Q: The target is HicB-like antitoxin of toxin-antitoxin system domain-containing protein: MRRQLTAIIEKEDDGYVSFCPEYDIASQGDTVEEAHKNLQEALELFFETASPQEIQSRYHGEIYITRMDVAFG

The starting antibody Fv, with heavy (HC) and light (LC) chains each numbered sequentially, is: VH: QVQLVQSGAEVKKPGASVKVSCKASGYTSTSDSIHWVRQAPGQGLEWMGRIKLNDGNTKYAPRLQDRVTMTRDTSTSTVYMELSSLRSEDTAVYYCARLENYFFFYWGQGTTVTVSS VL: DVVMTQSPLSLPVTLGQPASISCKSSQSRSPFAQSRFLNWFQQRPGQSPRRLIYWNSSLDSGVPDRFSGSGSGTDFTLKISRVEAEDVGVYYCMQDLLGRMTFGQGTRLEIK

This is the structural model for those sequences.
């Protein structure tokens, strides 16, 4: 079974951090690609090893990502 | 069951070098790494550096970077930490620790290194 | 570099009473980085350290639920709801970020 989840990746110091808001799971890497891959592996391992109760308790299913026009100055 | 097995205790004189081994089986992802952490008698934990298991990439604590070298031997699944120009304040228990997929954390049993004249 | 500062450094506690340990980071990070790589460790006398908490508030496998972690921004807390004799030891916070680990100086918990 496959499911699409969100990866948010940002620069931090000399590398990148990655975050899945649906399950509140994070990872990191030296490149964007590595941080993305490491997050995917962390999520797959989490689904393989976590209890059904932990999976349910972490889930945040109503997440919206959008852009806004903001006026300043 | 993951086990990290370290080499035995060492006694060294000031100015010498020490090389501690840590046997760590299996490379499962790019995120897997071995960290080295030491603890002087009665003191806290001090991070020394880490080596990534898949490519050997290293990062060292700035205070130690001129004296510490970490290497791996993939054929024996063993990681080494070498600390040179030893001083009495380097007397400590040296731990390896494996961070696997940012999800599992395992410690070795520790290796006592004593530096005395 | 980041410094993790713990307080108190010595914590005598009566059996059955709660305990609380503070950890502060010297550096503010983005909301997605700051708390997510914060860990707590316990080191019992004569033993290797053991992880209690990862991702700020998640209990590691086999850790009793009387332990809890919380915090946000630069301020983090480990709580023990009821201290037991087996809880004697030193507690460390640690940030694991981009290949570097930064430990707090440790808090020695003792039964008085």
């Amino acid at each position: 079974m496959r499911r699409q989840l969100t990866a948010i990746i940002e620069k931090e110091d000399d590398g990148y951090v990655s975050f899945c808001p649906e399950y509140d799971i994070a990872s990191q890497g030296d490149t964007v690609e590595e941080a993305h891959k490491n997050l995917q592996e962390a999520l797959e391992l989490f689904f393989e090893t976590a209890s059904p109760q932990e999976i349910q308790s972490r889930y945040h299913g109503e997440i919206y990502i959008t852009r806004m026009d903001v006026a300043f100055g | 069951q993951v086990q990290l097995v370290q080499s035995g205790a060492e006694v060294k004189k000031p100015g010498a070098s020490v090389k501690v081994s840590c046997k760590a089986s299996g490379y499962t992802s790019t995120s897997d790494s071995i960290h080295w952490v030491r603890q002087a008698p009665g003191q806290g934990l001090e991070w020394m550096g880490r080596i990534k298991l898949n490519d050997g990439n290293t990062k060292y604590a700035p205070r130690l970077q001129d004296r510490v070298t970490m290497t791996r031997d993939t054929s024996t699944s063993t990681v080494y930490m070498e600390l040179s120009s030893l001083r009495s304040e380097d007397t400590a228990v040296y731990y390896c620790a494996r961070l696997e997929n940012y999800f599992f954390f395992y410690w070795g049993q520790g290796t006592t290194v004593t530096v005395s004249s | 570099d980041v410094v993790m500062t713990q307080s108190p450094l010595s914590l005598p506690v009566t059996l059955g009473q709660p305990a609380s340990i503070s950890c502060k980071s010297s550096q503010s990070r983005s909301p997605f980085a700051q708390s997510r790589f914060l860990n707590w460790f316990q080191q019992r006398p004569g033993q290797s350290p053991r992880r209690l908490i990862y991702w700020n508030s998640s209990l590691d496998s086999g850790v009793p639920d009387r332990f809890s972690g919380s915090g946000s921004g630069t301020d983090f807390t480990l709580k023990i709801s009821r201290v037991e004799a087996e809880d004697v030891g030193v507690y460390y916070c640690m940030q694991d970020l981009l290949g570097r680990m930064t430990f707090g100086q440790g808090t020695r918990l003792e039964i008085k």

A: The structures and binding effects described here may be plausible, but they are computed, not measured.

Q: The first candidate carries HC K52H and LC W55I. HC Lys52 forms salt bridges with target Asp30 and Glu34, and LC Trp55 rests against target Ile25. Is this variant a tighter or a looser binder than the start?

A: Looser, by prediction, so the start remains the parent sequence. No reliable pose emerges, which leaves the new contacts unknown. Shorter, mostly neutral histidine probably cannot replace lysine's salt bridges, and isoleucine offers less surface than tryptophan, but either swap could be responsible.

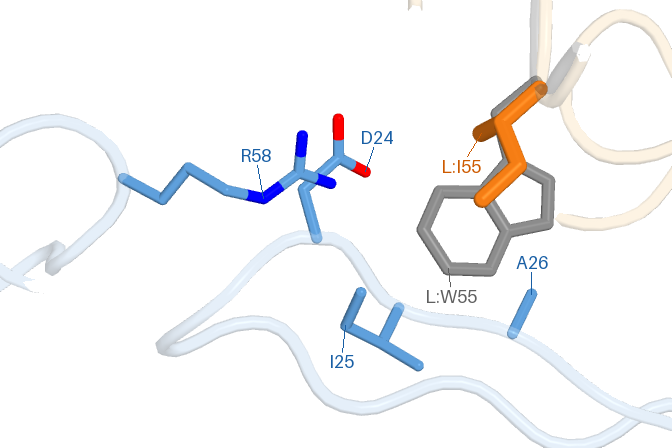
LC W55I is shown near target Asp24, Ile25, Ala26 and Arg58, with the old side chain gray, the new one orange and target residues blue. In every panel, a dashed line is a polar contact in that particular model; a bond that most other predictions lack is treated as absent in the text.

Q: Next come HC F103Y and LC F37I. HC Phe103 sits against target Leu45 and Phe46, while LC Phe37 covers target Val17, Ala26, Ser27 and Gln28. Is binding gained or reduced?

A: Predicted binding is reduced. HC Tyr103 only grazes target Leu45, Phe46 and Thr49, and LC Ile37 just reaches target Gln28. Packing seems to loosen on both the helix and the strands, so neither swap can be singled out.

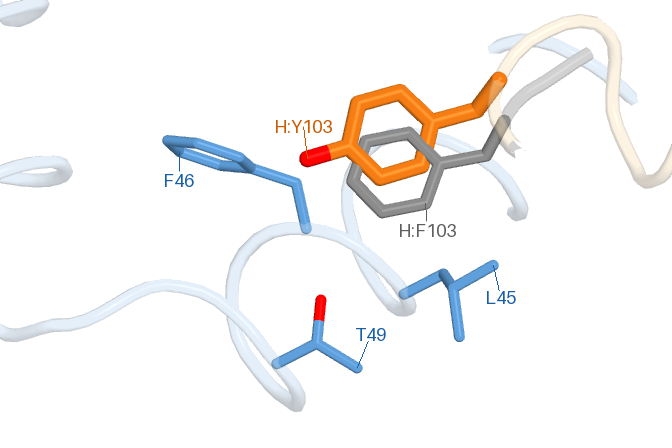
HC F103Y is shown beside target Leu45, Phe46 and Thr49.

Q: Is binding lost with LC F32L and LC N56L? LC Phe32 lies against target Ile8 and Phe19, and LC Asn56 has no lasting target contact.

A: No, it is predicted to be preserved, and the parent sequence stays. LC Leu32 meets target Glu10, Val17 and Phe19, apparently trading one hydrophobic fit for another. LC Leu56 also makes no steady contact.

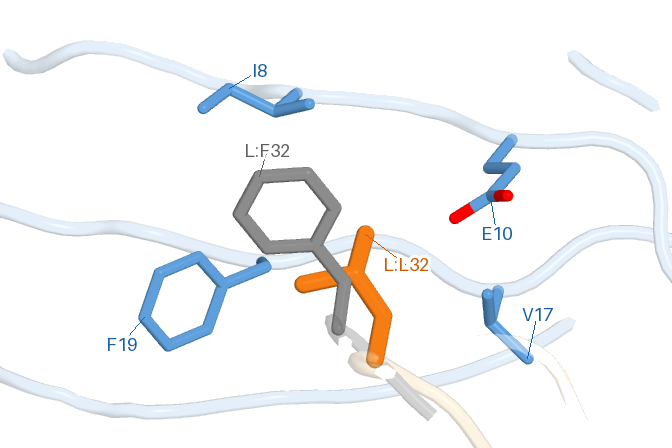
LC F32L appears with target Ile8, Glu10, Val17 and Phe19.

Q: Is LC F32L alone, removing that same ring from target Ile8 and Phe19, likely to harm binding?

A: No, it is expected to be neutral, and it is not adopted. Leucine again touches target Glu10, Val17 and Phe19, suggesting that this patch does not require an aromatic ring.

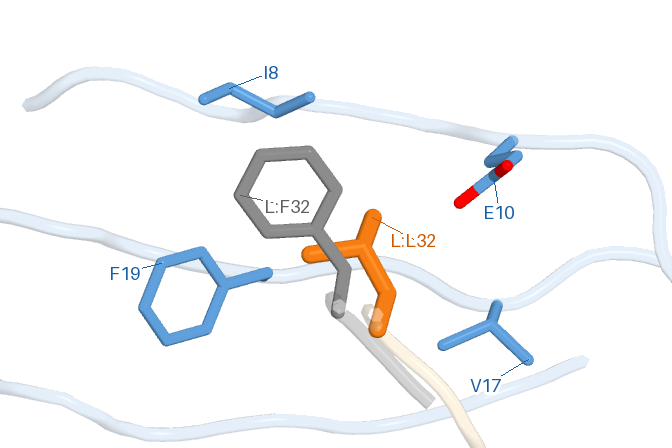
The single swap LC F32L is drawn among target Ile8, Glu10, Val17 and Phe19.

Q: Suppose LC F32L is paired with HC E100V, which replaces a CDR-H3 glutamate that has no steady target contact. How would the binder fare?

A: It is predicted to bind better, and both swaps enter the parent sequence. HC Val100 makes no steady contact either, but neighboring HC Asn101 gains hydrogen bonds to target Ser27 and the backbone of target Asn38, plus packing against target Ala42. LC Leu32 touches target Ile8, Glu10, Val17 and Phe19, with a backbone hydrogen bond to that glutamate.

Since LC F32L alone is neutral, HC E100V probably makes the difference. Removing a negative charge near an acidic target may help the loop settle.

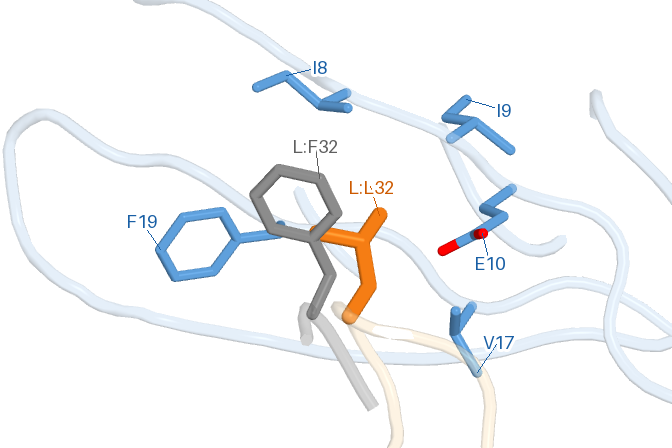
LC F32L is shown with target Ile8, Ile9, Glu10, Val17 and Phe19.

Q: LC L32I changes that leucine, and LC F37L replaces the ring over target Val17 and Ala26 through Gln28. Together, do they give a tighter or a looser binder than the parent sequence?

A: Looser, as modelled, so neither is kept. LC Ile32 retains only target Phe19, and LC Leu37 merely brushes target Ala26 and Gln28. Isoleucine's branching near the backbone may fit poorly, and leucine may lack the breadth of the ring it replaces.

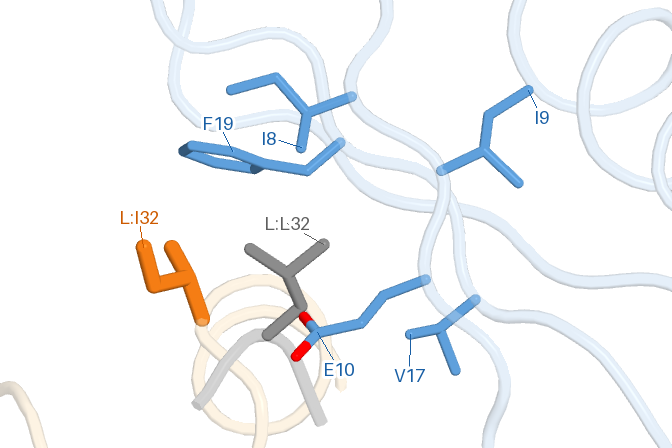
LC L32I is drawn near target Ile8, Ile9, Glu10, Val17 and Phe19.

Q: Is binding gained or reduced with LC R29E and LC D96T? LC Arg29 forms salt bridges with target Glu12 and Asp13, and LC Asp96 hydrogen-bonds through its backbone to target Gln28.

A: Reduced, the predictions say. LC Thr96 keeps the backbone bond, whereas LC Glu29 loses both salt bridges and hardly meets target Glu12. Putting an acid beside other acids is the likelier cause, though the pairing leaves that unproven.

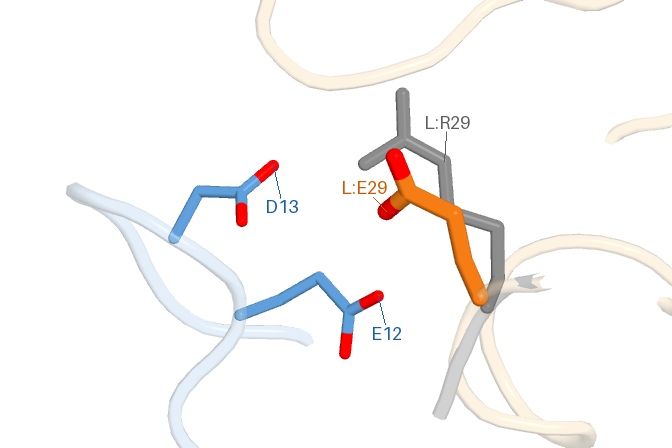
LC R29E appears beside target Glu12 and Asp13.

Q: Another candidate combines HC Y102Q and HC F103L. HC Tyr102 lies against target Gln28 and hydrogen-bonds to it, and HC Phe103 contacts target Leu45 and Phe46. Is binding lost?

A: No, a gain is predicted, and both swaps are carried forward. HC Gln102 lightly touches target Ala26 and Gln28, while HC Leu103 adds target Ala42 to the existing helix contacts. LC Trp55 gains a hydrogen bond to the backbone of target Ala26. Smaller side chains may let the loop seat more closely, but the credit cannot be divided.

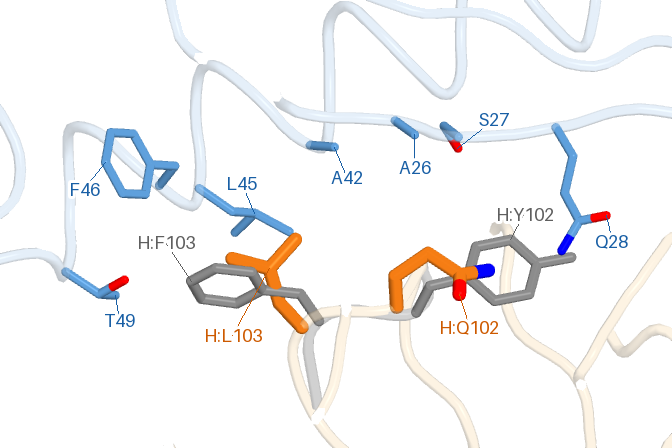
HC Y102Q and HC F103L are shown with target Ala26, Gln28, Ala42, Leu45 and Phe46.

Q: Is LC L97Q likely to be harmful? LC Leu97 only skims target Glu12, Val17 and Gln28.

A: No, it is predicted to help, and it joins the parent sequence. LC Gln97 hydrogen-bonds to target Asp13, although LC Arg29 gives up its salt bridge there. HC Lys59 gains one with target Asp30. An amide probably suits this acidic loop better than a loosely packed leucine does.

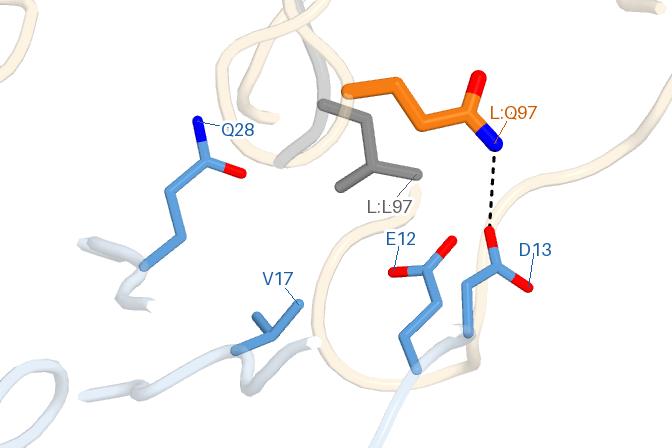
LC L97Q is drawn with target Glu12, Asp13, Val17 and Gln28.

Q: Were the binder to carry LC P31S and LC F37L, how would it fare? LC Pro31 has marginal contact with target Glu10, and LC Phe37 still spans target Val17 and Ala26 through Gln28.

A: Far worse than the parent sequence, by prediction. LC Ser31 hydrogen-bonds to target Glu12, but LC Leu37 holds only target Ala26, and HC Arg50 and HC Lys59 lose their salt bridges to target Asp30. Reduced packing and the loss of proline's rigidity may both contribute.

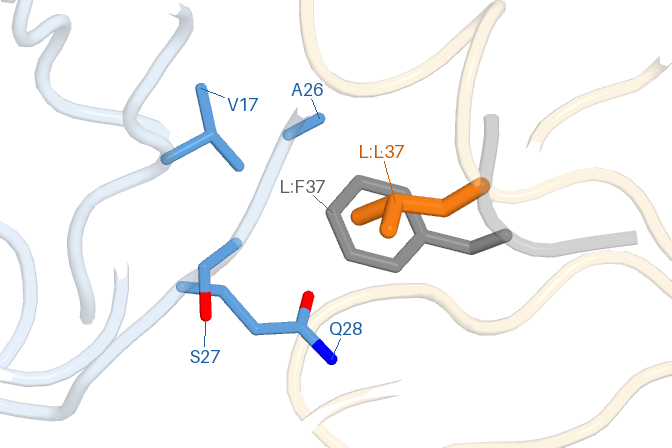
LC F37L is shown with target Val17, Ala26, Ser27 and Gln28.

Q: Now take LC A33L with LC L98S. LC Ala33 touches target Val17. LC Leu98 lies against target Glu12, Gly15 and Gln28, with a backbone hydrogen bond to that glutamine. Is the variant tighter or looser?

A: Much looser, as computed. LC Leu33 touches target Glu12 and Val17. LC Ser98 keeps the backbone bond and adds a hydrogen bond to the backbone of target Glu12, but leucine's packing is gone. LC Ser30 also loses its hold on target Glu12. Crowding in CDR-L1, lost packing in CDR-L3, or both could explain the drop.

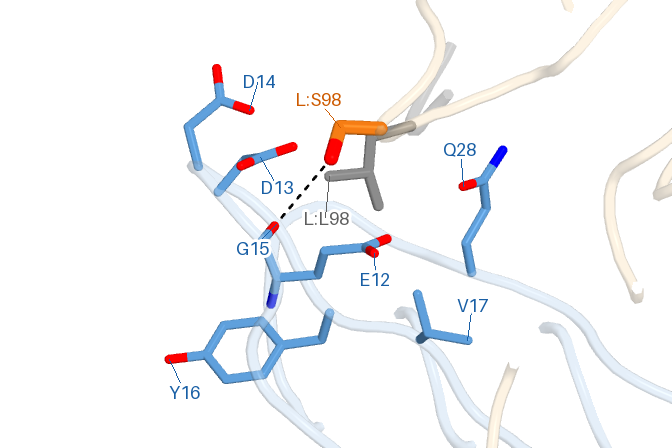
LC L98S appears near target Glu12 through Val17 and target Gln28.

Q: HC L103Q puts an amide where leucine meets target Ala42, Leu45 and Phe46. Is binding gained or reduced?

A: Neither; predicted binding is about unchanged, and leucine stays. HC Gln103 rests against target Ala42 and Leu45 and hydrogen-bonds to the alanine's backbone, which may offset the lost contact with target Phe46.

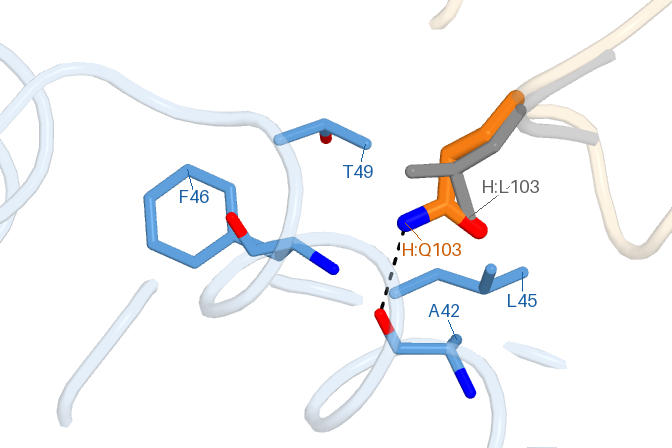
HC L103Q is drawn beside target Ala42, Leu45, Phe46 and Thr49.

Q: Is binding lost with LC R29S and LC L32P? LC Arg29 has a salt bridge to target Glu12. LC Leu32 contacts target Ile8, Ile9, Glu10 and Phe19, and its backbone hydrogen-bonds to target Glu10.

A: Yes, predicted binding falls sharply. Neither new residue keeps a steady contact, and LC Ser30 loses its hydrogen bonds to target Glu10 and Glu12. Serine lacks the charge and proline lacks a backbone NH, so together they plausibly pull this stretch of loop out of place.

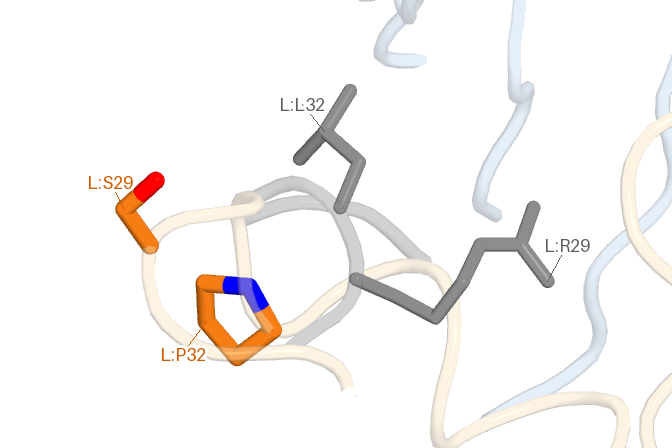
LC L32P and LC R29S are shown with the old binder overlaid on the new pose.

Q: Are LC S30Y and LC F37Y together likely to be harmful? LC Ser30 hydrogen-bonds to target Glu10 and Glu12, and LC Phe37 covers target Val17 and Ala26 through Gln28.

A: Yes, they are expected to weaken binding. LC Tyr37 keeps the ring's contacts and adds a hydrogen bond to the backbone of target Ser27. LC Tyr30 leans on both glutamates without bonding to them. Those lost bonds look the likelier cause, although neither swap is seen alone.

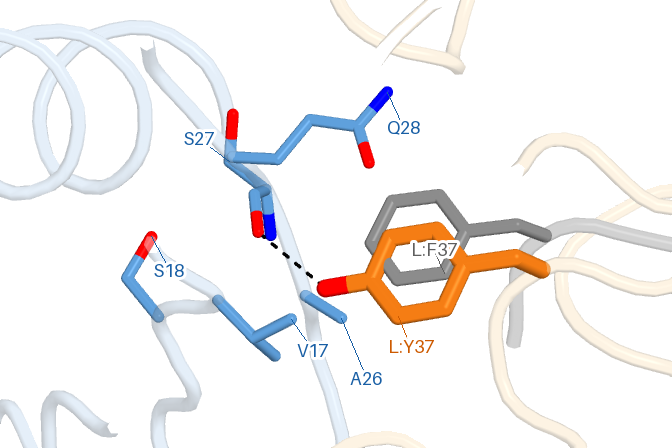
LC F37Y appears with target Val17, Ser18, Ala26, Ser27 and Gln28.

Q: How would the binder fare with HC L103D, replacing the leucine against target Ala42, Leu45 and Phe46?

A: Worse than the parent sequence, the predictions indicate. HC Asp103 retains only target Leu45. Since glutamine is tolerated here, the trouble is probably aspartate's charge and shorter reach on a hydrophobic patch, more than polarity itself.

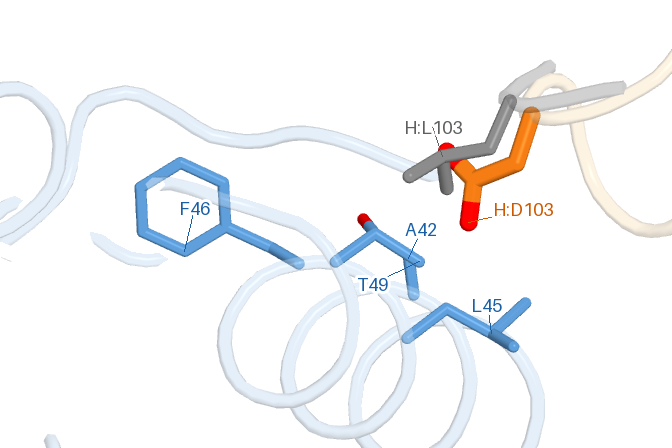
HC L103D is shown near target Ala42, Leu45, Phe46 and Thr49.

Q: LC L98N replaces the leucine lying against target Glu12, Gly15 and Gln28. Is that variant tighter or looser?

A: Neither; its computed affinity roughly matches that of the parent sequence, which is retained. LC Asn98 keeps the packing and backbone bond with target Gln28 and hydrogen-bonds to target Asp30, while HC Arg50 and HC Lys59 lose their salt bridges to that aspartate. The gains and losses may cancel.

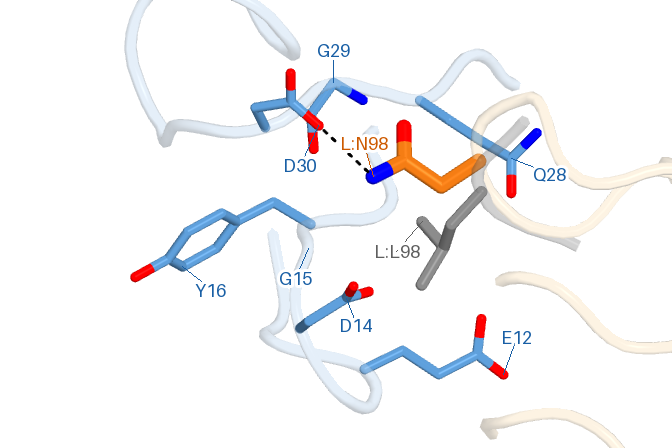
LC L98N is drawn with target Glu12, Gly15, Gln28 and Asp30.

Q: Is binding gained or reduced with HC T30N, where the threonine just grazes target Lys37?

A: Neither, as modelled, so threonine stays. HC Asn30 only brushes target Lys37 and Glu41, suggesting that both side chains contribute little at this edge.

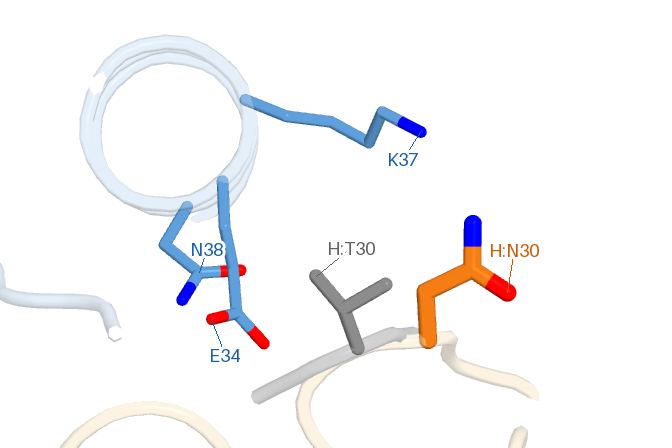
HC T30N appears near target Glu34, Lys37 and Asn38.

Q: Which design comes out best overall?

A: The one carrying HC E100V, HC Y102Q, HC F103L, LC F32L and LC L97Q. It has a confidently modelled interface and is predicted to bind far better than the start: VH: QVQLVQSGAEVKKPGASVKVSCKASGYTSTSDSIHWVRQAPGQGLEWMGRIKLNDGNTKYAPRLQDRVTMTRDTSTSTVYMELSSLRSEDTAVYYCARLVNQLFFYWGQGTTVTVSS VL: DVVMTQSPLSLPVTLGQPASISCKSSQSRSPLAQSRFLNWFQQRPGQSPRRLIYWNSSLDSGVPDRFSGSGSGTDFTLKISRVEAEDVGVYYCMQDQLGRMTFGQGTRLEIK

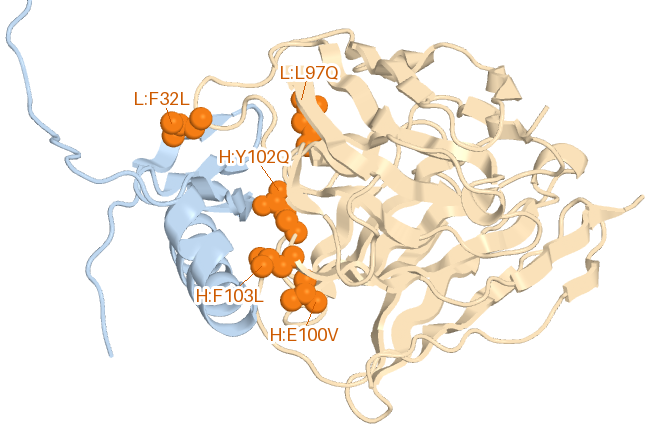
The whole final complex shows the target in pale blue, the binder in pale orange and the side chains that differ from the start as orange spheres.

Q: What does this target want from a binder?

A: The predictions favor positive charges and hydrogen-bond donors facing its acidic residues. HC Arg50, Lys52 and Lys59 gather around target Asp30, with HC Lys52 also reaching target Glu34. LC Arg29, Ser30 and Gln97 between them engage target Glu10, Glu12 and Asp13.

Against the target helix, they favor an uncharged, medium-sized side chain at HC 103, either leucine or glutamine, with HC Asn101 hydrogen-bonding and HC Phe104 packing nearby. Valine is preferred to glutamate at HC 100. Against the strands, they favor leucine or phenylalanine at LC 32, a broad aromatic ring at LC 37, and leucine or asparagine at LC 98 to lie against target Gln28.

They disfavor aspartate at HC 103. With less certainty, because these swaps come in pairs, they also argue against removing the positive charge at LC 29 or HC 52, shrinking LC Phe37 or LC Trp55, enlarging LC Ser30 or LC Ala33, placing serine at LC 98, and adding or removing proline in CDR-L1.